Antibody variable-domain variants against 26S proteasome non-ATPase regulatory subunit 13

The site on 26S proteasome non-ATPase regulatory subunit 13 is largely helical and polar, with acidic and basic side chains interspersed among amides and a few aromatic rings. An antibody Fv must cover this surface while replacing the hydrogen bonds of the water it displaces. All structures and binding effects here are computed, and none has been tested experimentally.

Target: MRDVSGFLKQQQSNSTTPEMATEWHTLEELHNKRLWHQLTLRLTDFVKDPCFKTGDGLIQLYDNFISDFEHRINPLSLMEIILYVARQMKDPKDAITFLEKTKEKVS

Starting design: VH: EVQLVQSGAEVKKPGSSVKVSCKASGYTFTSYAMHWVRQAPGQGLEWIGYIYPDDGVPKYAQKFQGRVTLTSDKSTSTAYMELSSLRSEDTAVYYCARRRLGTNYFDVWGQGTTVTVSS VL: DIQMTQSPSSLSASVGDRVTITCRASEHIAKSLSWYQQKPGKVPKLLIYNADNLEEGVPSRFSGSGSGTDFTLTISSLQPEDVATYYCQHSFLNTYTFGQGTRLEIK

Co-folded model of the target and the binder:
Amino acid sequence: MRDVSGFLKQQQSNSTTPEMATEWHTLEELHNKRLWHQLTLRLTDFVKDPCFKTGDGLIQLYDNFISDFEHRINPLSLMEIILYVARQMKDPKDAITFLEKTKEKVS
Amino acid sequence: EVQLVQSGAEVKKPGSSVKVSCKASGYTFTSYAMHWVRQAPGQGLEWIGYIYPDDGVPKYAQKFQGRVTLTSDKSTSTAYMELSSLRSEDTAVYYCARRRLGTNYFDVWGQGTTVTVSS
Amino acid sequence: DIQMTQSPSSLSASVGDRVTITCRASEHIAKSLSWYQQKPGKVPKLLIYNADNLEEGVPSRFSGSGSGTDFTLTISSLQPEDVATYYCQHSFLNTYTFGQGTRLEIK
């Protein structure tokens, strides 16, 4: 749990279930094996986990992990992820800024 | 043990180019973005850009767009930064730094390469 | 690009003092902010990531706080070895900018 341990440490404090931690390690393994299609499929479900309903977790997931390989994600899946992340932002101005900074990545 | 070892100091004339190398060891080179940061004498840190060695795709700070080229060589686990059209204000220590996977911070830094640009 | 402004540019304090350094972002960056310490002649060292997470091996007298645009690094009881320049850095959406730095000295 070593190379992405910073993210898990932050998420583990209050909201991480054993199932989420297991899935996170699966996502890490798929990334390290460069299995981008499988990673994308699991990631589109992972971002919808109820643990992300509060706090900054989903924004941090995008910022700390997804952004590194966003160019490997097919445009439709990436758009779905981006829109879901934006929907979780509390301030509409921040959601608009996020969408503006990410829109070119799906075009 | 993770290490980043950079090439030696350079003295260059204005208008020329410099290419700094950063050899990585102790980890899977292709799994981590390699960043470049510089520090002019007595000044703060300035981000230049990064390259992701897996696909060789770089990203540059706007200030350096058009003058910097970041490359990597998977076979030697070495990243390179080339800065062209050098000016005296490019005199600085240039660092490579590894971004830890799944994070937004730099966990390992090279020792730095001093580049001096003088007439 | 997102601008990062640190305050103060320099300060002197006595051993045992509580020291506070601030960093302001020109746009909302959630918690995508790190603090680095650079001692004279040394490479920068990570202290705090994701605004308020203490890096392993960093003394507990260091702490970070903030989200959005306003961030603070605190040293609860200044020690002689804390003489350094401190930098904040945003890393929001795979773009990176350092603050101009805060030089900390002992009186």
């Amino acid at each position: 749990m070593r190379d992405v341990s910073g993210f898990l440490k932050q998420q583990q404090s209050n909201s991480t279930t054993p199932e989420m931690a297991t899935e996170w390690h699966t996502l890490e393994e798929l990334h390290n094996k460069r299995l981008w299609h499988q990673l994308t499929l699991r990631l589109t479900d992972f971002v919808k986990d109820p643990c992300f309903k509060t706090g900054d977790g989903l924004i941090q997931l995008y910022d700390n992990f997804i952004s590194d390989f966003e160019h490997r994600i097919n445009p439709l899946s990436l758009m779905e992820i981006i829109l879901y992340v934006a929907r979780q932002m509390k301030d509409p101005k921040d959601a608009i800024t996020f969408l503006e900074k990410t829109k070119e990545k799906v075009s | 043990e993770v290490q980043l070892v950079q090439s030696g100091a350079e003295v260059k004339k204005p208008g020329s180019s410099v290419k700094v190398s950063c050899k990585a060891s102790g980890y899977t080179f292709t799994s981590y973005a390699m960043h470049w940061v510089r520090q002019a004498p007595g000044q703060g840190l300035e981000w230049i850009g990064y390259i992701y060695p897996d696909d060789g795709v770089p990203k540059y700070a706007q200030k350096f767009q058009g003058r910097v080229t970041l490359t990597s060589d998977k076979s030697t686990s070495t990243a390179y930064m080339e800065l062209s059209s050098l000016r005296s204000e490019d005199t600085a220590v240039y660092y490579c730094a590894r971004r830890r996977l799944g994070t937004n911070y730099f966990d390992v830094w090279g020792q730095g390469t001093t580049v001096t640009v003088s007439s | 690009d997102i601008q990062m402004t640190q305050s103060p540019s320099s300060l002197s304090a006595s051993v045992g003092d509580r020291v506070t350094i601030t960093c302001r972002a020109s746009e909302h960056i959630a918690k995508s902010l790190s603090w680095y310490q650079q001692k004279p002649g040394k490479v920068p060292k990570l202290l705090i990531y994701n605004a308020d997470n203490l890096e392993e091996g960093v003394p507990s007298r260091f702490s970070g706080s903030g989200s959005g645009t306003d961030f603070t690094l605190t040293i609860s009881s200044l020690q002689p070895e804390d003489v350094a320049t401190y930098y904040c850095q945003h890393s929001f959406l795979n773009t990176y900018t350092f603050g101009q730095g805060t030089r900390l000295e002992i009186k």

Numbering is sequential along each chain, and binder residues are marked heavy or light. Each variant is compared with the baseline, the best design up to that point.

(1) Heavy V57H/L101S replaces a valine with no steady contact and a leucine resting against target H31. The variant ranks better and becomes the baseline. Heavy H57 lies against target H71, while heavy S101 only grazes the surface. The added ring contact may outweigh the lost leucine contact.

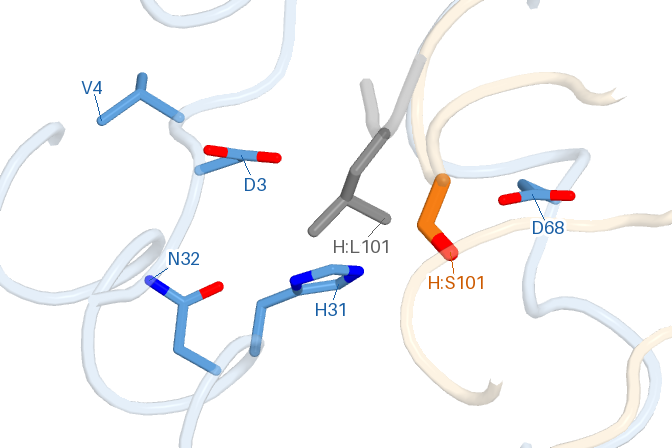
Heavy L101S near target H31, N32 and D68, with the old side chain gray, the new one orange and target residues blue. Throughout, dashed lines are the polar contacts of just the one model drawn; the text goes by what most predictions agree on, which may be fewer bonds.

(2) In heavy T30W/Y52Q/S101K/N104S, the first three original residues make marginal contacts, and heavy N104 hydrogen-bonds to target N64. Predicted binding is improved, and all four substitutions are kept. In a shifted pose, heavy W30 covers target N32 and R34, and heavy Q52 bonds to the target D68 backbone. Heavy K101 lies along target H31 and F65 and bonds to N32. Heavy S104 scarcely reaches target N64, but heavy R99 and G102 now bond to its backbone. The longer side chains at heavy 30 and 101 plausibly fill unused space.

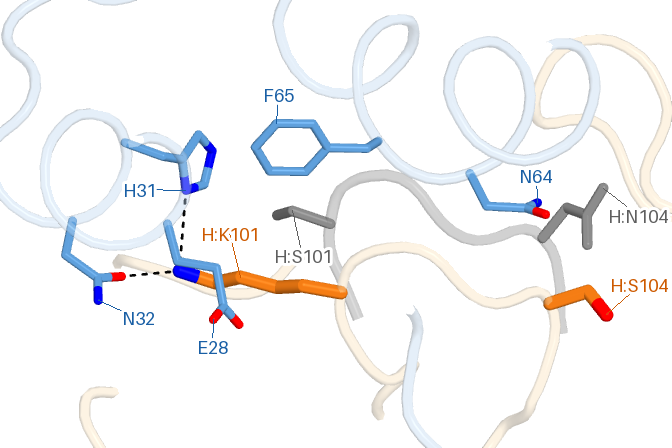
Heavy S101K/N104S near target H31, N32, N64 and F65, with the old binder laid onto the new pose.

(3) Light S32L/Y49D/S91D alters a hydrogen-bond partner of target D63, a ring against target Q10, and a serine grazing target D63 and N64. This variant ranks worse. Light L32 contacts target I59, Q60 and D63 without the hydrogen bond, light D49 leaves target Q10, and light D91 sits near target D63. Depriving that carboxylate of a donor while adding a like charge is probably unfavorable.

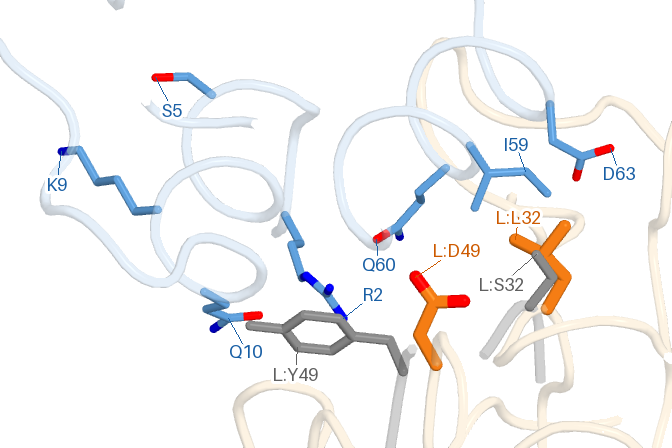
Light S32L/Y49D near target Q10, I59, Q60 and D63.

(4) Heavy R99L/T103L replaces an arginine that forms a salt bridge with target D68 and bonds to the N64 backbone, and a threonine against target G6 and Q10. A large predicted loss follows. The pose shifts, heavy L99 has no steady partner, and heavy L103 retains only target G6. Leucine cannot reproduce the arginine's polar bonds, a likely cause.

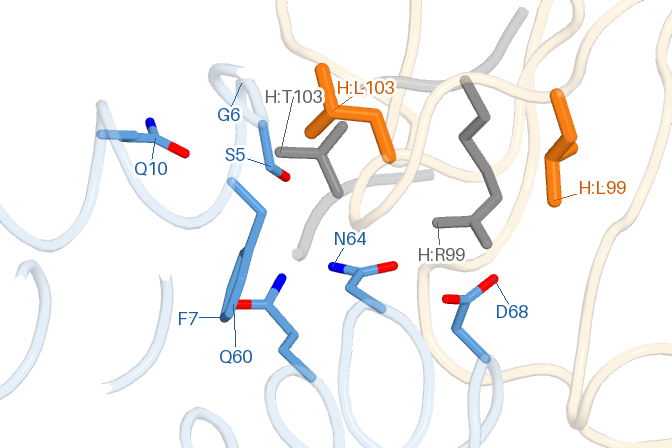
Heavy R99L/T103L near target G6, Q10, N64 and D68.

(5) Heavy D55I accompanies light Y49T/N50Q. The aspartate pairs with target R72 and bonds to H71, the tyrosine contacts target Q10, and the asparagine bonds to target Q60. The variant ranks far worse and cannot be placed reliably. Losing the salt bridge is one possible reason, but no new contacts can be assessed.

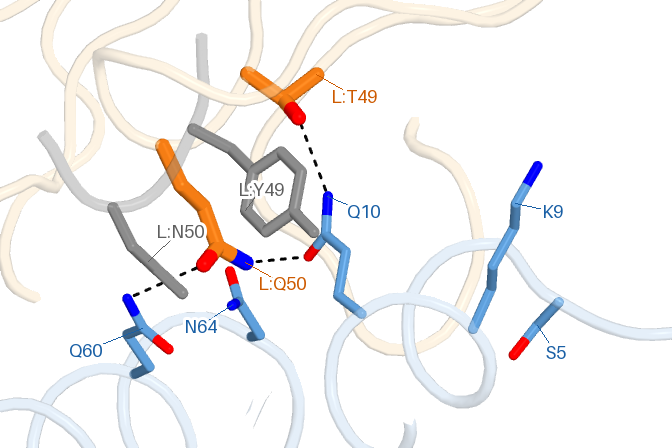
Light Y49T/N50Q near target Q10 and Q60.

(6) Heavy R100K/S104P is combined with light Y96I. Heavy R100 pairs with target D3 and lies along V4 and S5, while the other two residues sit loosely near target N64. The combination is predicted to impair binding severely, and its pose is uncertain. Proline may distort the third heavy-chain loop, CDR-H3, although the contacts cannot establish this.

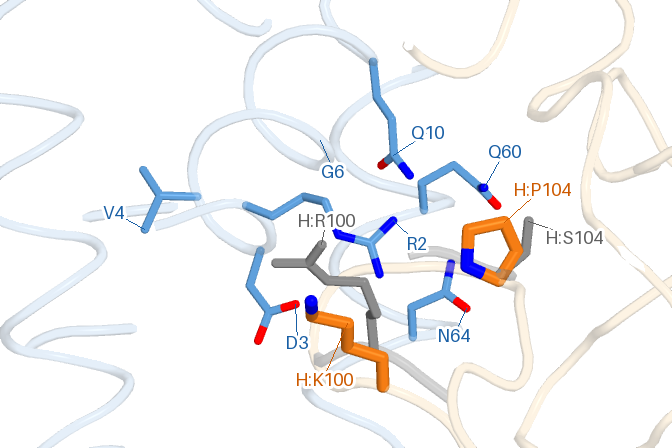
Heavy R100K/S104P near target D3, V4 and N64.

(7) Heavy K101A/G102I comes with light H28Y/Y49F. The lysine contacts target H31, N32 and F65, and the glycine backbone bonds to target Q60 and N64. The histidine bonds to target D94, and the tyrosine meets target Q10. Predicted binding is essentially unchanged, so the baseline stands. In a shifted pose, heavy I102 takes over target H31 and F65, perhaps compensating for the lysine. Light Y28 touches target M89 and D94, and light F49 has no steady contact.

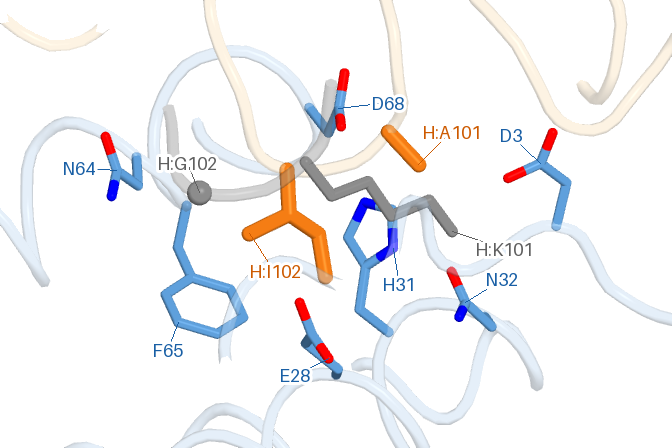
Heavy K101A/G102I near target E28, H31, N32 and F65.

(8) Heavy W30T/D54E changes the ring over target N32 and R34 and an aspartate bridging target R34 and R72. The variant ranks about the same and is not retained. Heavy T30 only brushes target R34, but heavy E54 keeps both salt bridges, and the shifted pose pairs heavy K59 with target E70. Gains and losses appear to cancel.

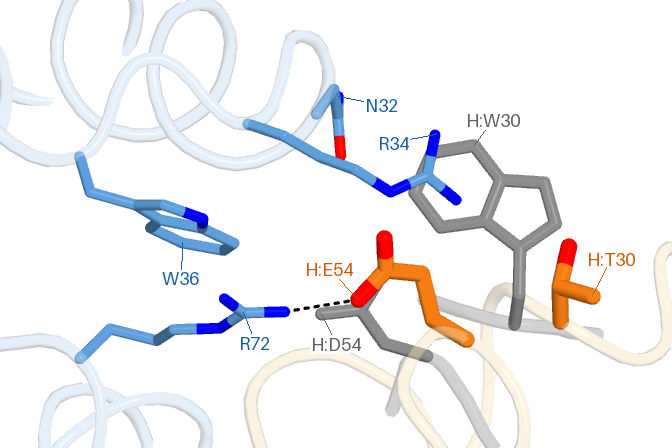
Heavy W30T/D54E near target N32, R34 and R72.

(9) Heavy R99T/T103L with light E55N alters the contacts to target N64 and D68, those to G6 and Q10, and a hydrogen bond to S5, respectively. Predicted binding is sharply reduced. Heavy T99 and light N55 find no steady partners, heavy L103 hardly reaches the target, and heavy G102 loses its backbone bonds as the pose moves. As in variant 4, the missing arginine and the bulkier leucine could each contribute.

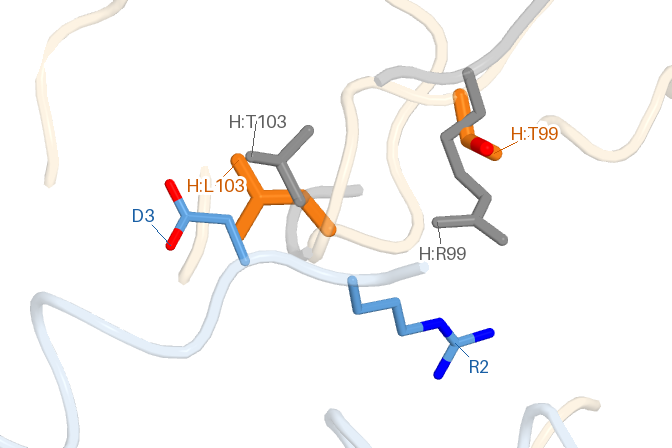
Heavy R99T/T103L near target R2 and D3, with the old binder laid onto the new pose.

(10) Heavy T103N and light F92E replace the threonine at target G6 and Q10 and a ring against target T97 and F98. The pair ranks far worse, with no dependable pose. Glutamate probably suits that partly nonpolar patch poorly, and asparagine may crowd CDR-H3.

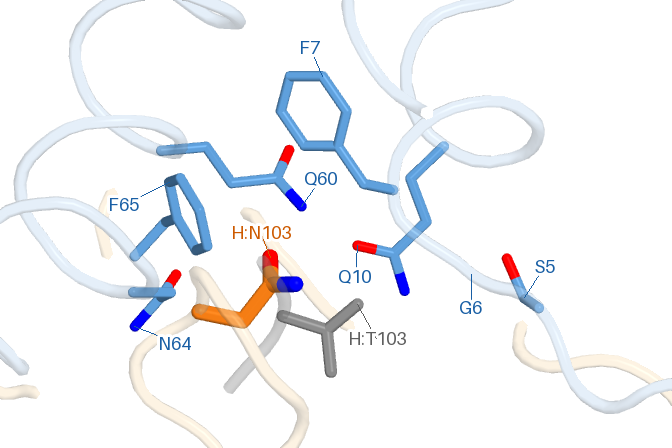
Heavy T103N near target G6, Q10 and N64, with the variant laid onto the earlier design's pose.

(11) Heavy M34I/T103A changes a methionine without steady target contact and the same threonine at target G6 and Q10. The result is a predicted gain and a new baseline. The pose shifts so that heavy A103 touches target D3 and forms a backbone-to-backbone bond with N64, which heavy S104 also engages. A smaller side chain may let the loop settle against the helix, although heavy I34, still out of contact, could act indirectly.

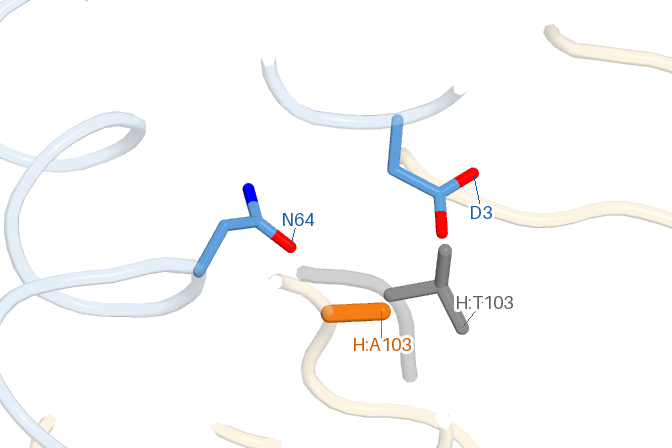
Heavy T103A near target D3 and N64, with the old binder laid onto the new pose.

(12) Heavy W30Y/Q52K with light E55T replaces residues that contact target R34, bond to the target D68 backbone and graze target R2, respectively. The model predicts a large loss and yields no trustworthy arrangement. A lysine near target R34 and R72 might be repelled, but the cause is unresolved.

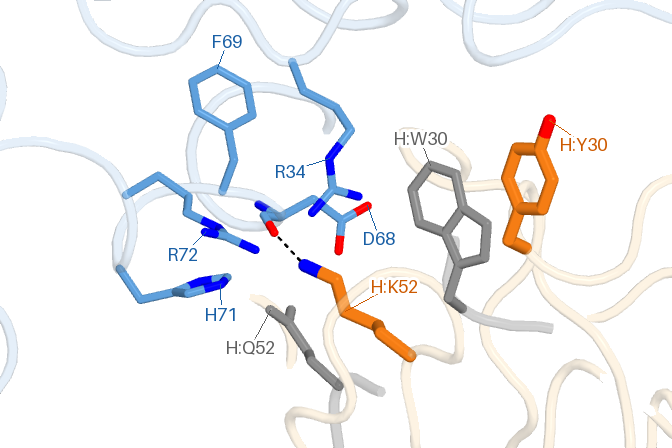
Heavy W30Y/Q52K near target R34, D68 and R72.

(13) Heavy W30T/D54E/K101P is joined by light F92Y. The first two residues engage target R34, with the aspartate also bridging to R72. The lysine now only skims the target, and the phenylalanine contacts target I59. The variant ranks far worse. In a shifted pose, heavy T30 bonds to target R34 through its backbone, heavy E54 forms neither salt bridge, heavy P101 meets target V4, and light Y92 is loosely engaged. Heavy W30T/D54E was neutral on the earlier baseline, which casts suspicion on the proline or tyrosine.

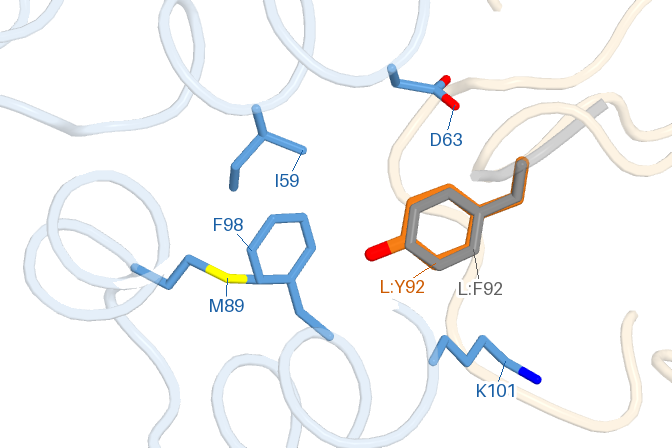
Light F92Y near target I59, D63, M89 and F98.

(14) Heavy Q52Y/D54E alters the bond to the target D68 backbone and the aspartate between target R34 and R72. It is predicted to impair binding. Heavy Y52 trades the bond for contact with target H71, while heavy E54 preserves both salt bridges. The lost bond may matter in this pose, though the longer glutamate could also be responsible.

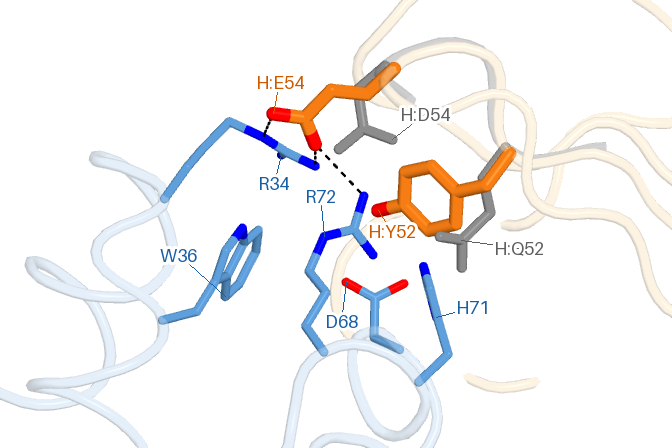
Heavy Q52Y/D54E near target R34, D68, H71 and R72.

(15) Heavy Q52Y/R100P is combined with light N94G. The glutamine bonds to the target D68 backbone, the arginine now lies near the like-charged target R2, and the asparagine contacts target S67 and bonds to E70. The variant ranks better and is adopted. The pose shifts, placing heavy Y52 against target H31 and D68 and heavy P100 against target G6. Light G94 forms a backbone-to-backbone bond with target D63. Relieved repulsion and a closer backbone approach may explain the gain, and the contrast with variant 14 suggests that the tyrosine's effect depends on context.

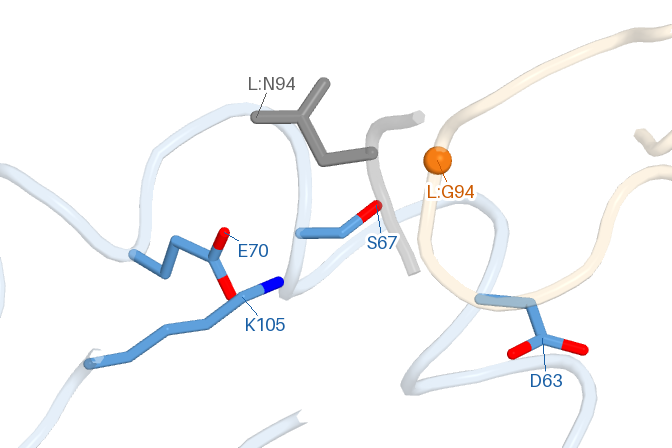
Light N94G near target D63, S67 and E70.

Variant 15 is the best design overall, ranking far better than the start with a confidently modeled interface. It carries heavy T30W/M34I/V57H/R100P/L101K/T103A/N104S and light N94G, with heavy 52 restored to tyrosine.

Final design: VH: EVQLVQSGAEVKKPGSSVKVSCKASGYTFWSYAIHWVRQAPGQGLEWIGYIYPDDGHPKYAQKFQGRVTLTSDKSTSTAYMELSSLRSEDTAVYYCARRPKGASYFDVWGQGTTVTVSS VL: DIQMTQSPSSLSASVGDRVTITCRASEHIAKSLSWYQQKPGKVPKLLIYNADNLEEGVPSRFSGSGSGTDFTLTISSLQPEDVATYYCQHSFLGTYTFGQGTRLEIK

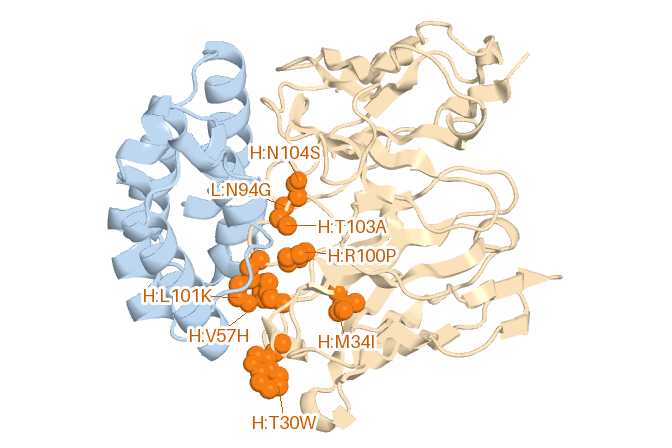
The final complex, with the target pale blue, the binder pale orange and side chains that differ from the start as orange spheres.

The predictions favor complementary charges around the target helix bearing D63, N64 and D68, although no substitution was tested alone. Heavy R99 pairs with target D68, heavy D55 with target R72, and light E27 with target K101. Light S32 and N50 supply small polar partners for target D63 and Q60. Nonpolar contact comes from light F92 and L93 around target F98, heavy H57 against target H71, and a long side chain at heavy 101 or 102 reaching target H31 and F65. Small residues at heavy 103 and light 94 appear to help the backbone approach the target.

The predictions disfavor combinations that remove the charge at heavy 55 or 99, enlarge heavy 103, put an acid beside target D63, make light 92 more polar, or place proline at heavy 101 or 104.